User: Which surface of the glutaredoxin domain-containing protein from Gammaproteobacteria does this nanobody cover?

Target: MPLKALALLLFSLVIADYFHLLEPRLTPNNKSVILYSTSWCRYCEQARDFFTRQNIHFIEKDIERDPIARQEYEQYHGQGVPLIVINDTLMQGFQARRFQQLYEK

Starting nanobody: QVQLQESGGGLVQAGGSLRLSCAGSGRPLSGYSIAWFRQAPGKEREFVSSIFVDTGRTVYRDSVKGRFTIARDNAANAVYLQMNSLKPEDTAVYYCAAYDYTTDEYYWGQGTQVTVSS

A model of the two together, with the target as the first chain:
Amino acid sequence: MPLKALALLLFSLVIADYFHLLEPRLTPNNKSVILYSTSWCRYCEQARDFFTRQNIHFIEKDIERDPIARQEYEQYHGQGVPLIVINDTLMQGFQARRFQQLYEK
Amino acid sequence: QVQLQESGGGLVQAGGSLRLSCAGSGRPLSGYSIAWFRQAPGKEREFVSSIFVDTGRTVYRDSVKGRFTIARDNAANAVYLQMNSLKPEDTAVYYCAAYDYTTDEYYWGQGTQVTVSS
């Protein structure tokens, strides 16, 4: 592979990764997704961005603003944010691969 | 904007049942989580159960799980709390509440008394 072609390929891969163009498309389904979050939470931002890119409908509940959300979070024994509930399955924190496994299961 | 009104409280013997109602007026309950809280004399108000009206997803306090059931009736614009196997410890004023993210307003009903005699 000539050096210029390799450089264009690497640049294209960097651009695709930056814009999430290589991200797998999740299979749509009717599962309920609830995001327990705070406004300052970096991994909550990653979860929101992922759900938006994947067109996943979700309900966000801010546990600092909403006392009902705080109580729901406590009953789920939340340990940090985000706490994600997919139907009846709990996910502590956000990892796109783990979310995909639970969402598509 | 939404008004909440509880009803269905009363006096019941231990082991008995009651059904509480939380009726919404002014606007639909769709888009809200509706929660039941209770407050016994001399105690802090505590969470009992909640339901997200759009999906029917429910959450329960551990001490009522298996005894209480929260359900929605969208046609009646209401949420119900079925309370079975009641204990004297369940004696409290029961309130329904909602939180509105667009206005940062927390809506409460006026409460309904539940008294469980031993």

Model: It covers a helix bearing target P67, I68, Q71, E72, Q75 and Y76, the preceding loop with R65 and D66, and strand residues including I34, I59 and K61. It also reaches the target's N87 and D88. All structures and binding changes here are computed predictions, not observations. Numbering runs sequentially along each chain, without an antibody scheme, and each mutant is compared with its parent, the best design so far.

User: What do S33I and Y101T do together?

Model: They are predicted to destabilize the complex greatly. In the parent, binder S33 in CDR1 hydrogen-bonds to target K61, while Y101 in CDR3 hydrogen-bonds to target D62, R65 and D66. The mutant cannot be placed reliably, so its contacts are unknown.

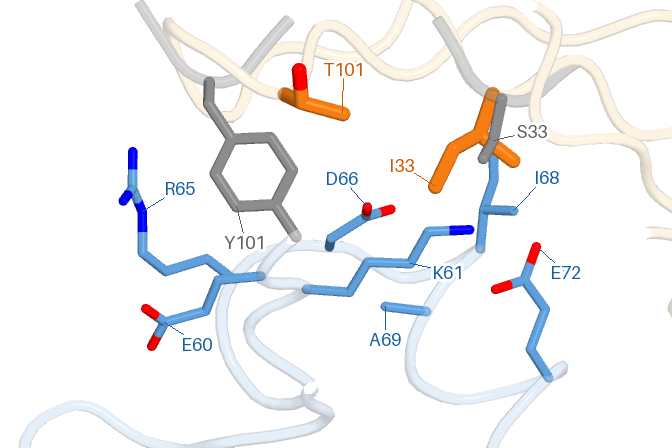
S33I and Y101T are overlaid on the parent's pose near target K61, R65 and D66, with old side chains gray, new ones orange and target residues blue. Here and below, any dashes link polar atoms that lie close in one sampled model; the discussion ignores those that don't recur across predictions.

User: And S33L alone?

Model: It ranks far worse, with no dependable pose. Leucine cannot make serine's side-chain hydrogen bond to target K61, and its bulk may crowd the nearby helix.

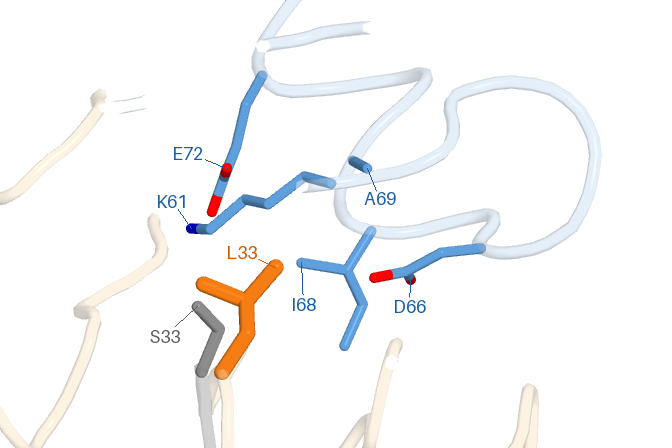
S33L is overlaid on the parent's pose near target K61 and I68.

User: What about Y101L?

Model: The ranking is about level, so the parent stays. Leucine gives up tyrosine's hydrogen bonds and only grazes target I59 and D66. Binder S33 trades target K61 for I68, and binder Y99 leaves target R65. Those hydrogen bonds appear dispensable here.

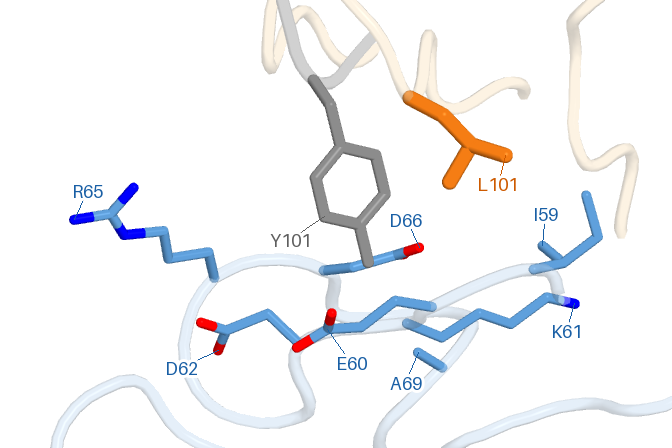
Y101L is shown with target I59, D62, R65 and D66.

User: What if Y99K accompanies Y101L?

Model: The pair is predicted to diminish binding sharply. The parent's Y99, in CDR3, lies against target R65 and D66, whereas the mutant has no trustworthy placement. Since Y101L alone is tolerated, suspicion falls on Y99K or the combination, perhaps because a positive charge replaces a broad ring beside arginine.

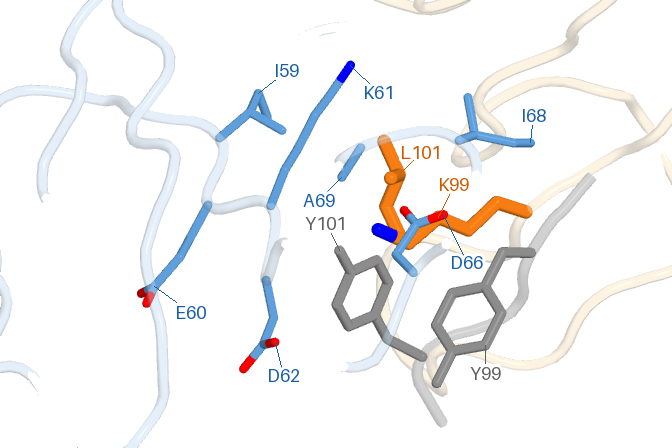
Y99K and Y101L are overlaid on the parent's pose near target K61, D66 and I68.

User: How do Y32F and D104R fare?

Model: This mutant ranks better and becomes the parent. Binder position 32 makes no lasting contact either way. At CDR3 position 104, a salt bridge with target R65 gives way to neighboring positive charges. Binder S33 shifts from target K61 to I68, and binder Y101 loses its hydrogen bonds to target D62 and R65. These contacts do not explain the gain, and neither substitution is isolated.

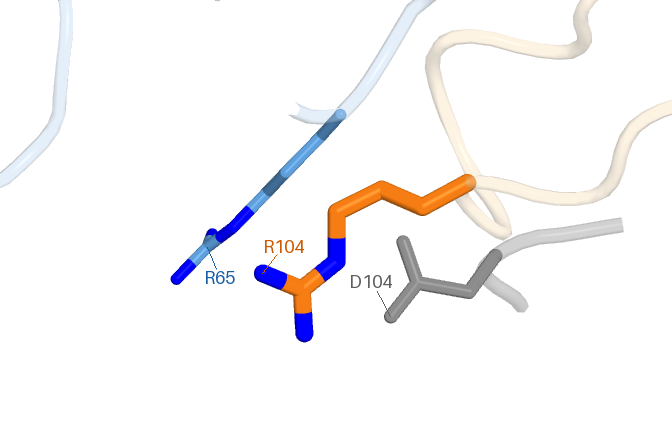
D104R is shown beside target R65.

User: What does A35V do?

Model: It is predicted to destabilize the complex severely. Binder A35 in CDR1 rests against target I68, and no reliable pose emerges with valine. The fit may leave no room for two extra methyl groups.

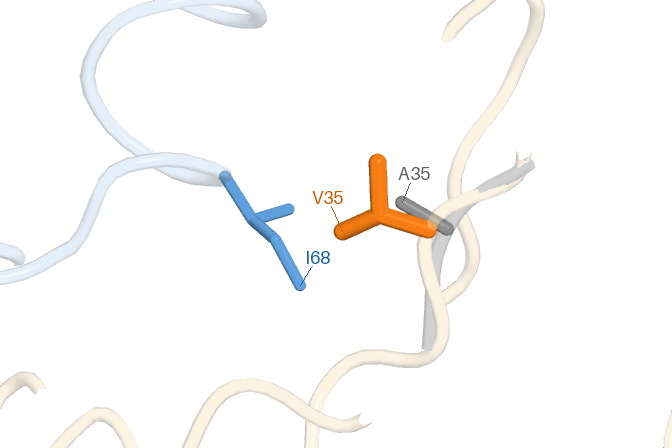
A35V is overlaid on the parent's pose beside target I68.

User: And I34M with V53I?

Model: Together they are predicted to boost binding, and both carry forward. Binder position 34 only brushes target I68 before and after, while position 53 in CDR2 has no consistent contact. They might adjust packing within the nanobody, but the interface offers no explanation.

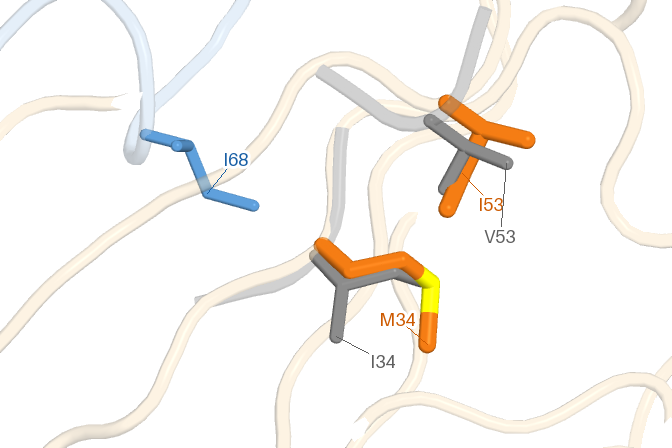
I34M and V53I are shown with target I68.

User: What happens with Y99S?

Model: It ranks worse. Serine hydrogen-bonds to target D66 and touches I68, replacing the ring's packing against R65 and D66. Binder Y101 loses its bond to target D66, and binder S33 and Y106 leave target I68. Binder S33 regains target K61 and binder F52 adds packing, but these gains apparently cannot replace the ring.

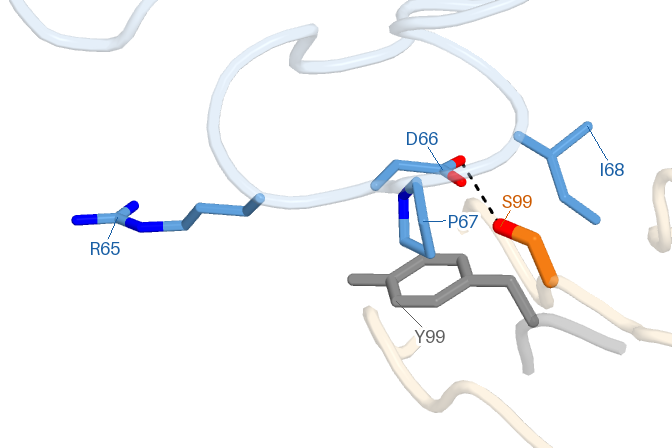
Y99S is shown with target R65, D66 and I68.

User: How about S50K with Y101S?

Model: They are predicted to diminish binding greatly. In the parent, S50 in CDR2 hydrogen-bonds to target E72, and binder Y101 contacts target K61 and D66. The mutant's placement is uncertain. Lysine complements glutamate in charge but may be too long here, though Y101S could also contribute.

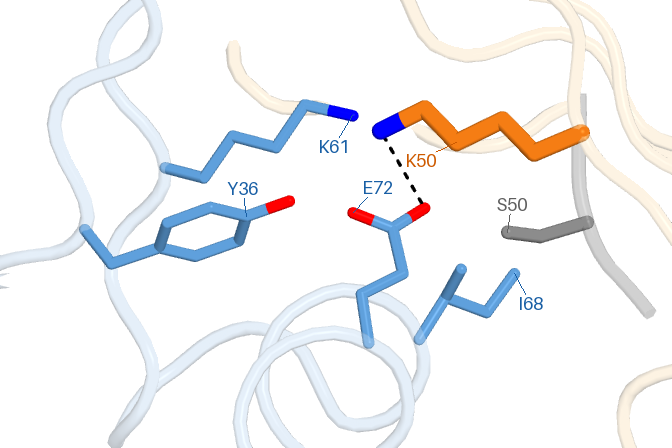
S50K is shown with target K61, I68 and E72.

User: What does V59A change?

Model: The mutant ranks far worse. Binder V59 in CDR2 nestles against target E72, Q75 and Y76, whereas alanine scarcely reaches E72. Lost packing along the helix is the likely cause.

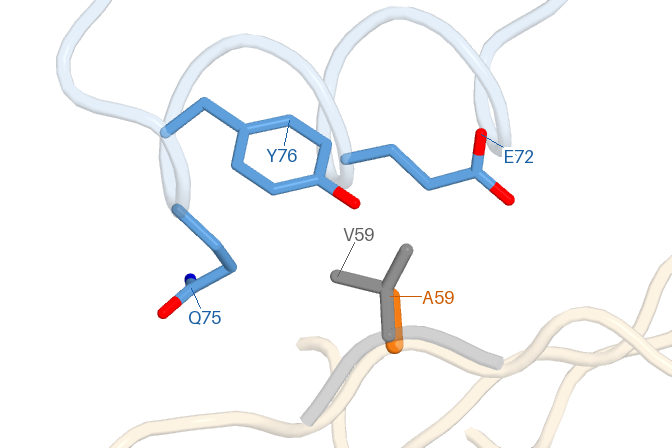
V59A is shown with target E72, Q75 and Y76.

User: And F52I with Y106W?

Model: This pair is predicted to destabilize the complex. Binder position 52 in CDR2 switches from target I59 to target I34, while tryptophan at CDR3 position 106 keeps tyrosine's contacts with target P67 and I68. Binder S33 regains target K61, but binder Y101 loses target K61 and D66. Neither substitution can be blamed alone.

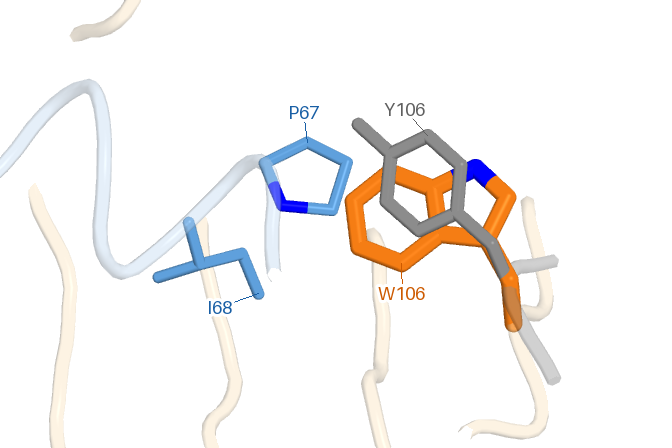
Y106W is shown with target P67 and I68.

User: What about Y99L with Y101L?

Model: It ranks far worse. Binder L99 keeps target D66 but loses R65, and binder L101 merely skims target I59. New contacts from binder F37 to target I68 and from the binder's D62 backbone to target Q75 do not compensate. The tolerance of Y101L in the starting design suggests that losing Y99, or both rings together, is the problem.

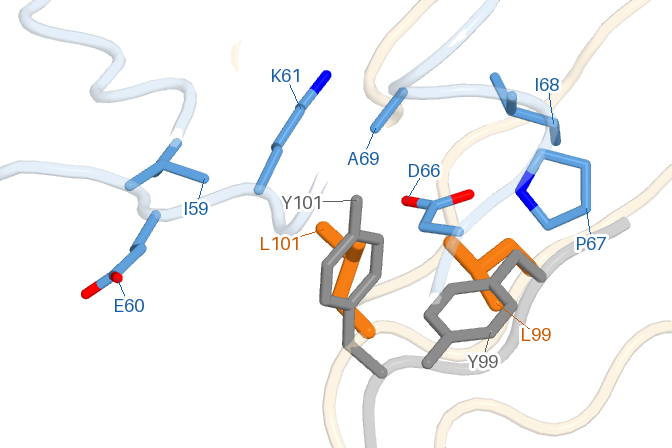
Y99L and Y101L are shown with target I59, K61 and D66.

User: How do M34I and S50H fare?

Model: They are predicted to diminish binding steeply, and no credible pose results. M34I restores the original residue near target I68, while S50H replaces the small hydrogen-bond partner of target E72 with a ring. Crowding is plausible, but the reversion may matter too.

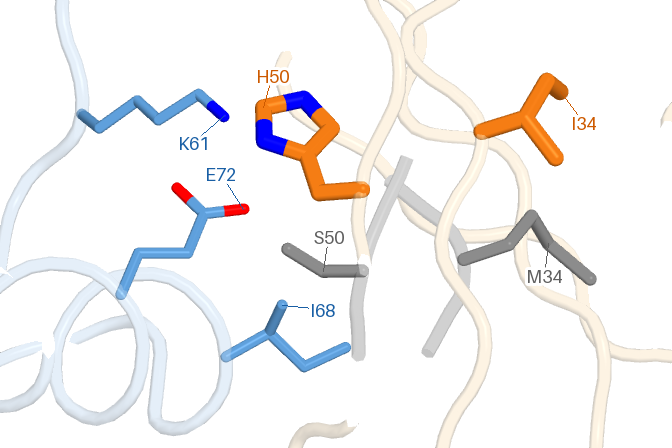
S50H and M34I are shown with target K61, I68 and E72.

User: What do Y99Q and Y106K do?

Model: The mutant ranks far worse. It adopts a different pose, with both new residues against target W40 and binder K106 forming a salt bridge to target E64. The tyrosines' contacts along target R65 to I68 are gone, suggesting that at least one ring helps position the nanobody.

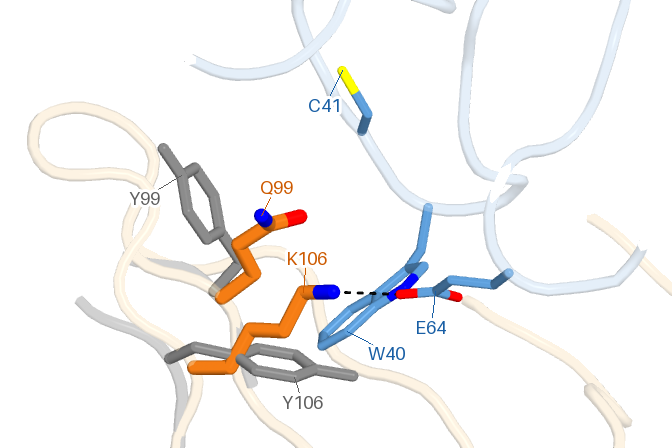
Y99Q and Y106K are shown near target W40 and E64, with the parent overlaid on the new pose.

User: And V59Y?

Model: It is predicted to destabilize the complex greatly, leaving the pose unresolved. Tyrosine may be too large for valine's place against target E72, Q75 and Y76. Taken with V59A, this suggests a narrow size preference.

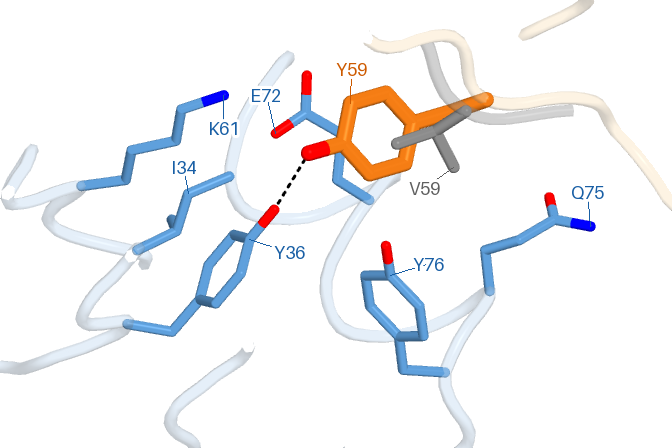
V59Y is shown with target E72, Q75 and Y76.

User: What about A35L?

Model: It ranks far worse and cannot be positioned with confidence. Like valine, leucine is chemically suited to target I68, so the likely obstacle is lack of space where alanine fits.

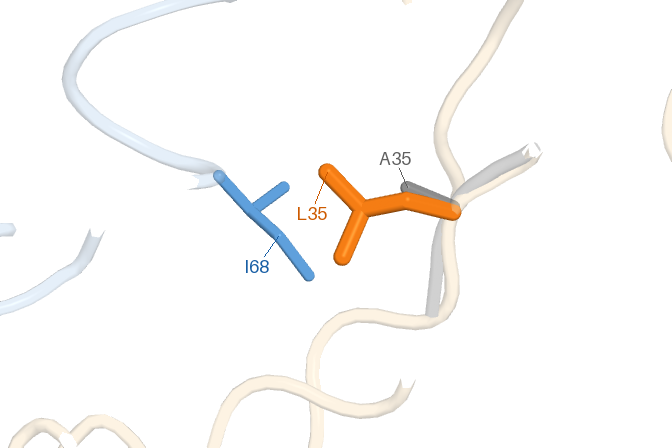
A35L is overlaid on the parent's pose beside target I68.

User: What does Y106K do alone?

Model: It is predicted to stabilize the complex and joins the parent. Lysine keeps the contact with target P67, presumably through its hydrocarbon stem, and loses I68, which does not explain the gain. The result does suggest that the Y99Q and Y106K mutant suffers from Y99Q or from the combination.

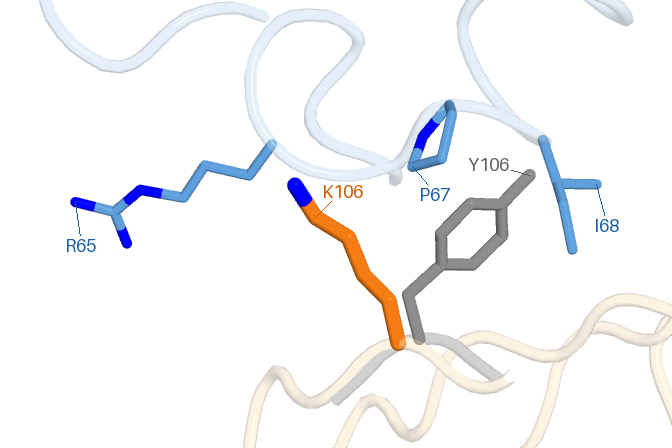
Y106K is shown with target R65, P67 and I68.

User: And A98G?

Model: Predicted binding is essentially unchanged, so the parent keeps alanine. Either residue at this CDR3 position only grazes target I68, so the methyl group seems to contribute little.

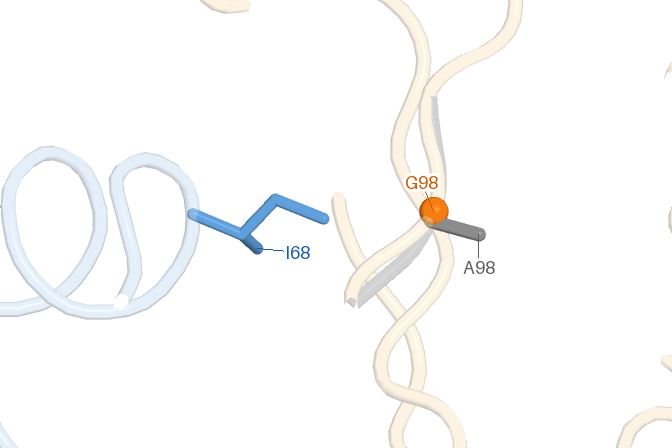
A98G is shown beside target I68.

User: How about S33A with S50H?

Model: This mutant ranks far worse, without a reliable pose. The parent's S33 touches target I68, and its S50 hydrogen-bonds to target E72. Every mutant that enlarges position 50 fares badly, consistent with crowding, but each carries a second substitution.

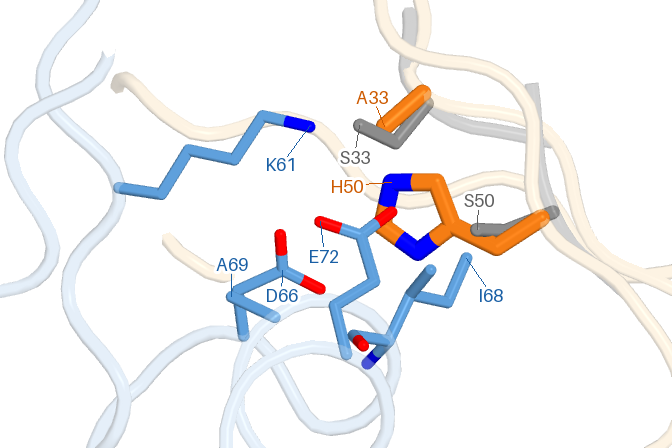
S33A and S50H are overlaid on the parent's pose near target K61, I68 and E72.

User: Which design is best overall?

Model: The nanobody carrying Y32F, I34M, V53I, D104R and Y106K ranks far better than the start, and its interface is predicted with confidence.

Final nanobody: QVQLQESGGGLVQAGGSLRLSCAGSGRPLSGFSMAWFRQAPGKEREFVSSIFIDTGRTVYRDSVKGRFTIARDNAANAVYLQMNSLKPEDTAVYYCAAYDYTTREKYWGQGTQVTVSS

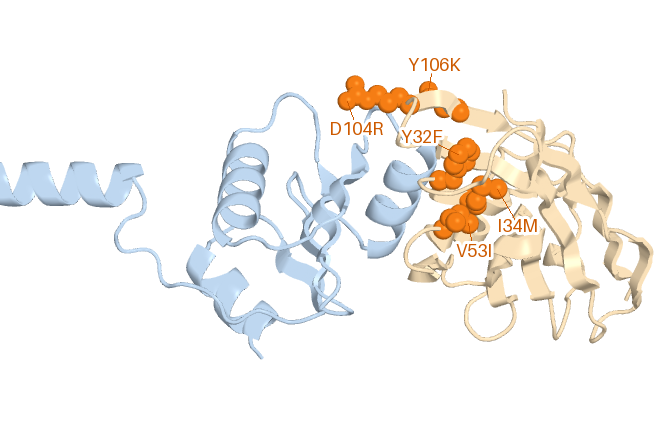
The final complex is shown with the target pale blue, the binder pale orange and side chains that differ from the start as orange spheres.

User: What does this target want from a binder?

Model: The predictions favor a close fit against its helix. That means small binder residues, S33 and A35, against target I68, and a medium, branched V59 against target E72, Q75 and Y76. A small hydrogen-bond donor at binder position 50 probably suits target E72. In CDR3, aromatic Y99 against target R65 and D66 is favored, while Y101 appears more negotiable.

Around these, binder F37 and F47 cover target Q71, binder F52 meets target I59, and binder R57 hydrogen-bonds to the target's N87 backbone and pairs with its D88. None of these is substituted alone, so their individual importance is unknown.

The predicted gains lie at the margins of the interface or away from it: lysine at binder position 106 beside target P67, and the pairs F32 with R104 and M34 with I53. The predictions argue against bulk at binder positions 33, 35 and probably 50, a much smaller or larger residue at 59, and loss of the ring at 99.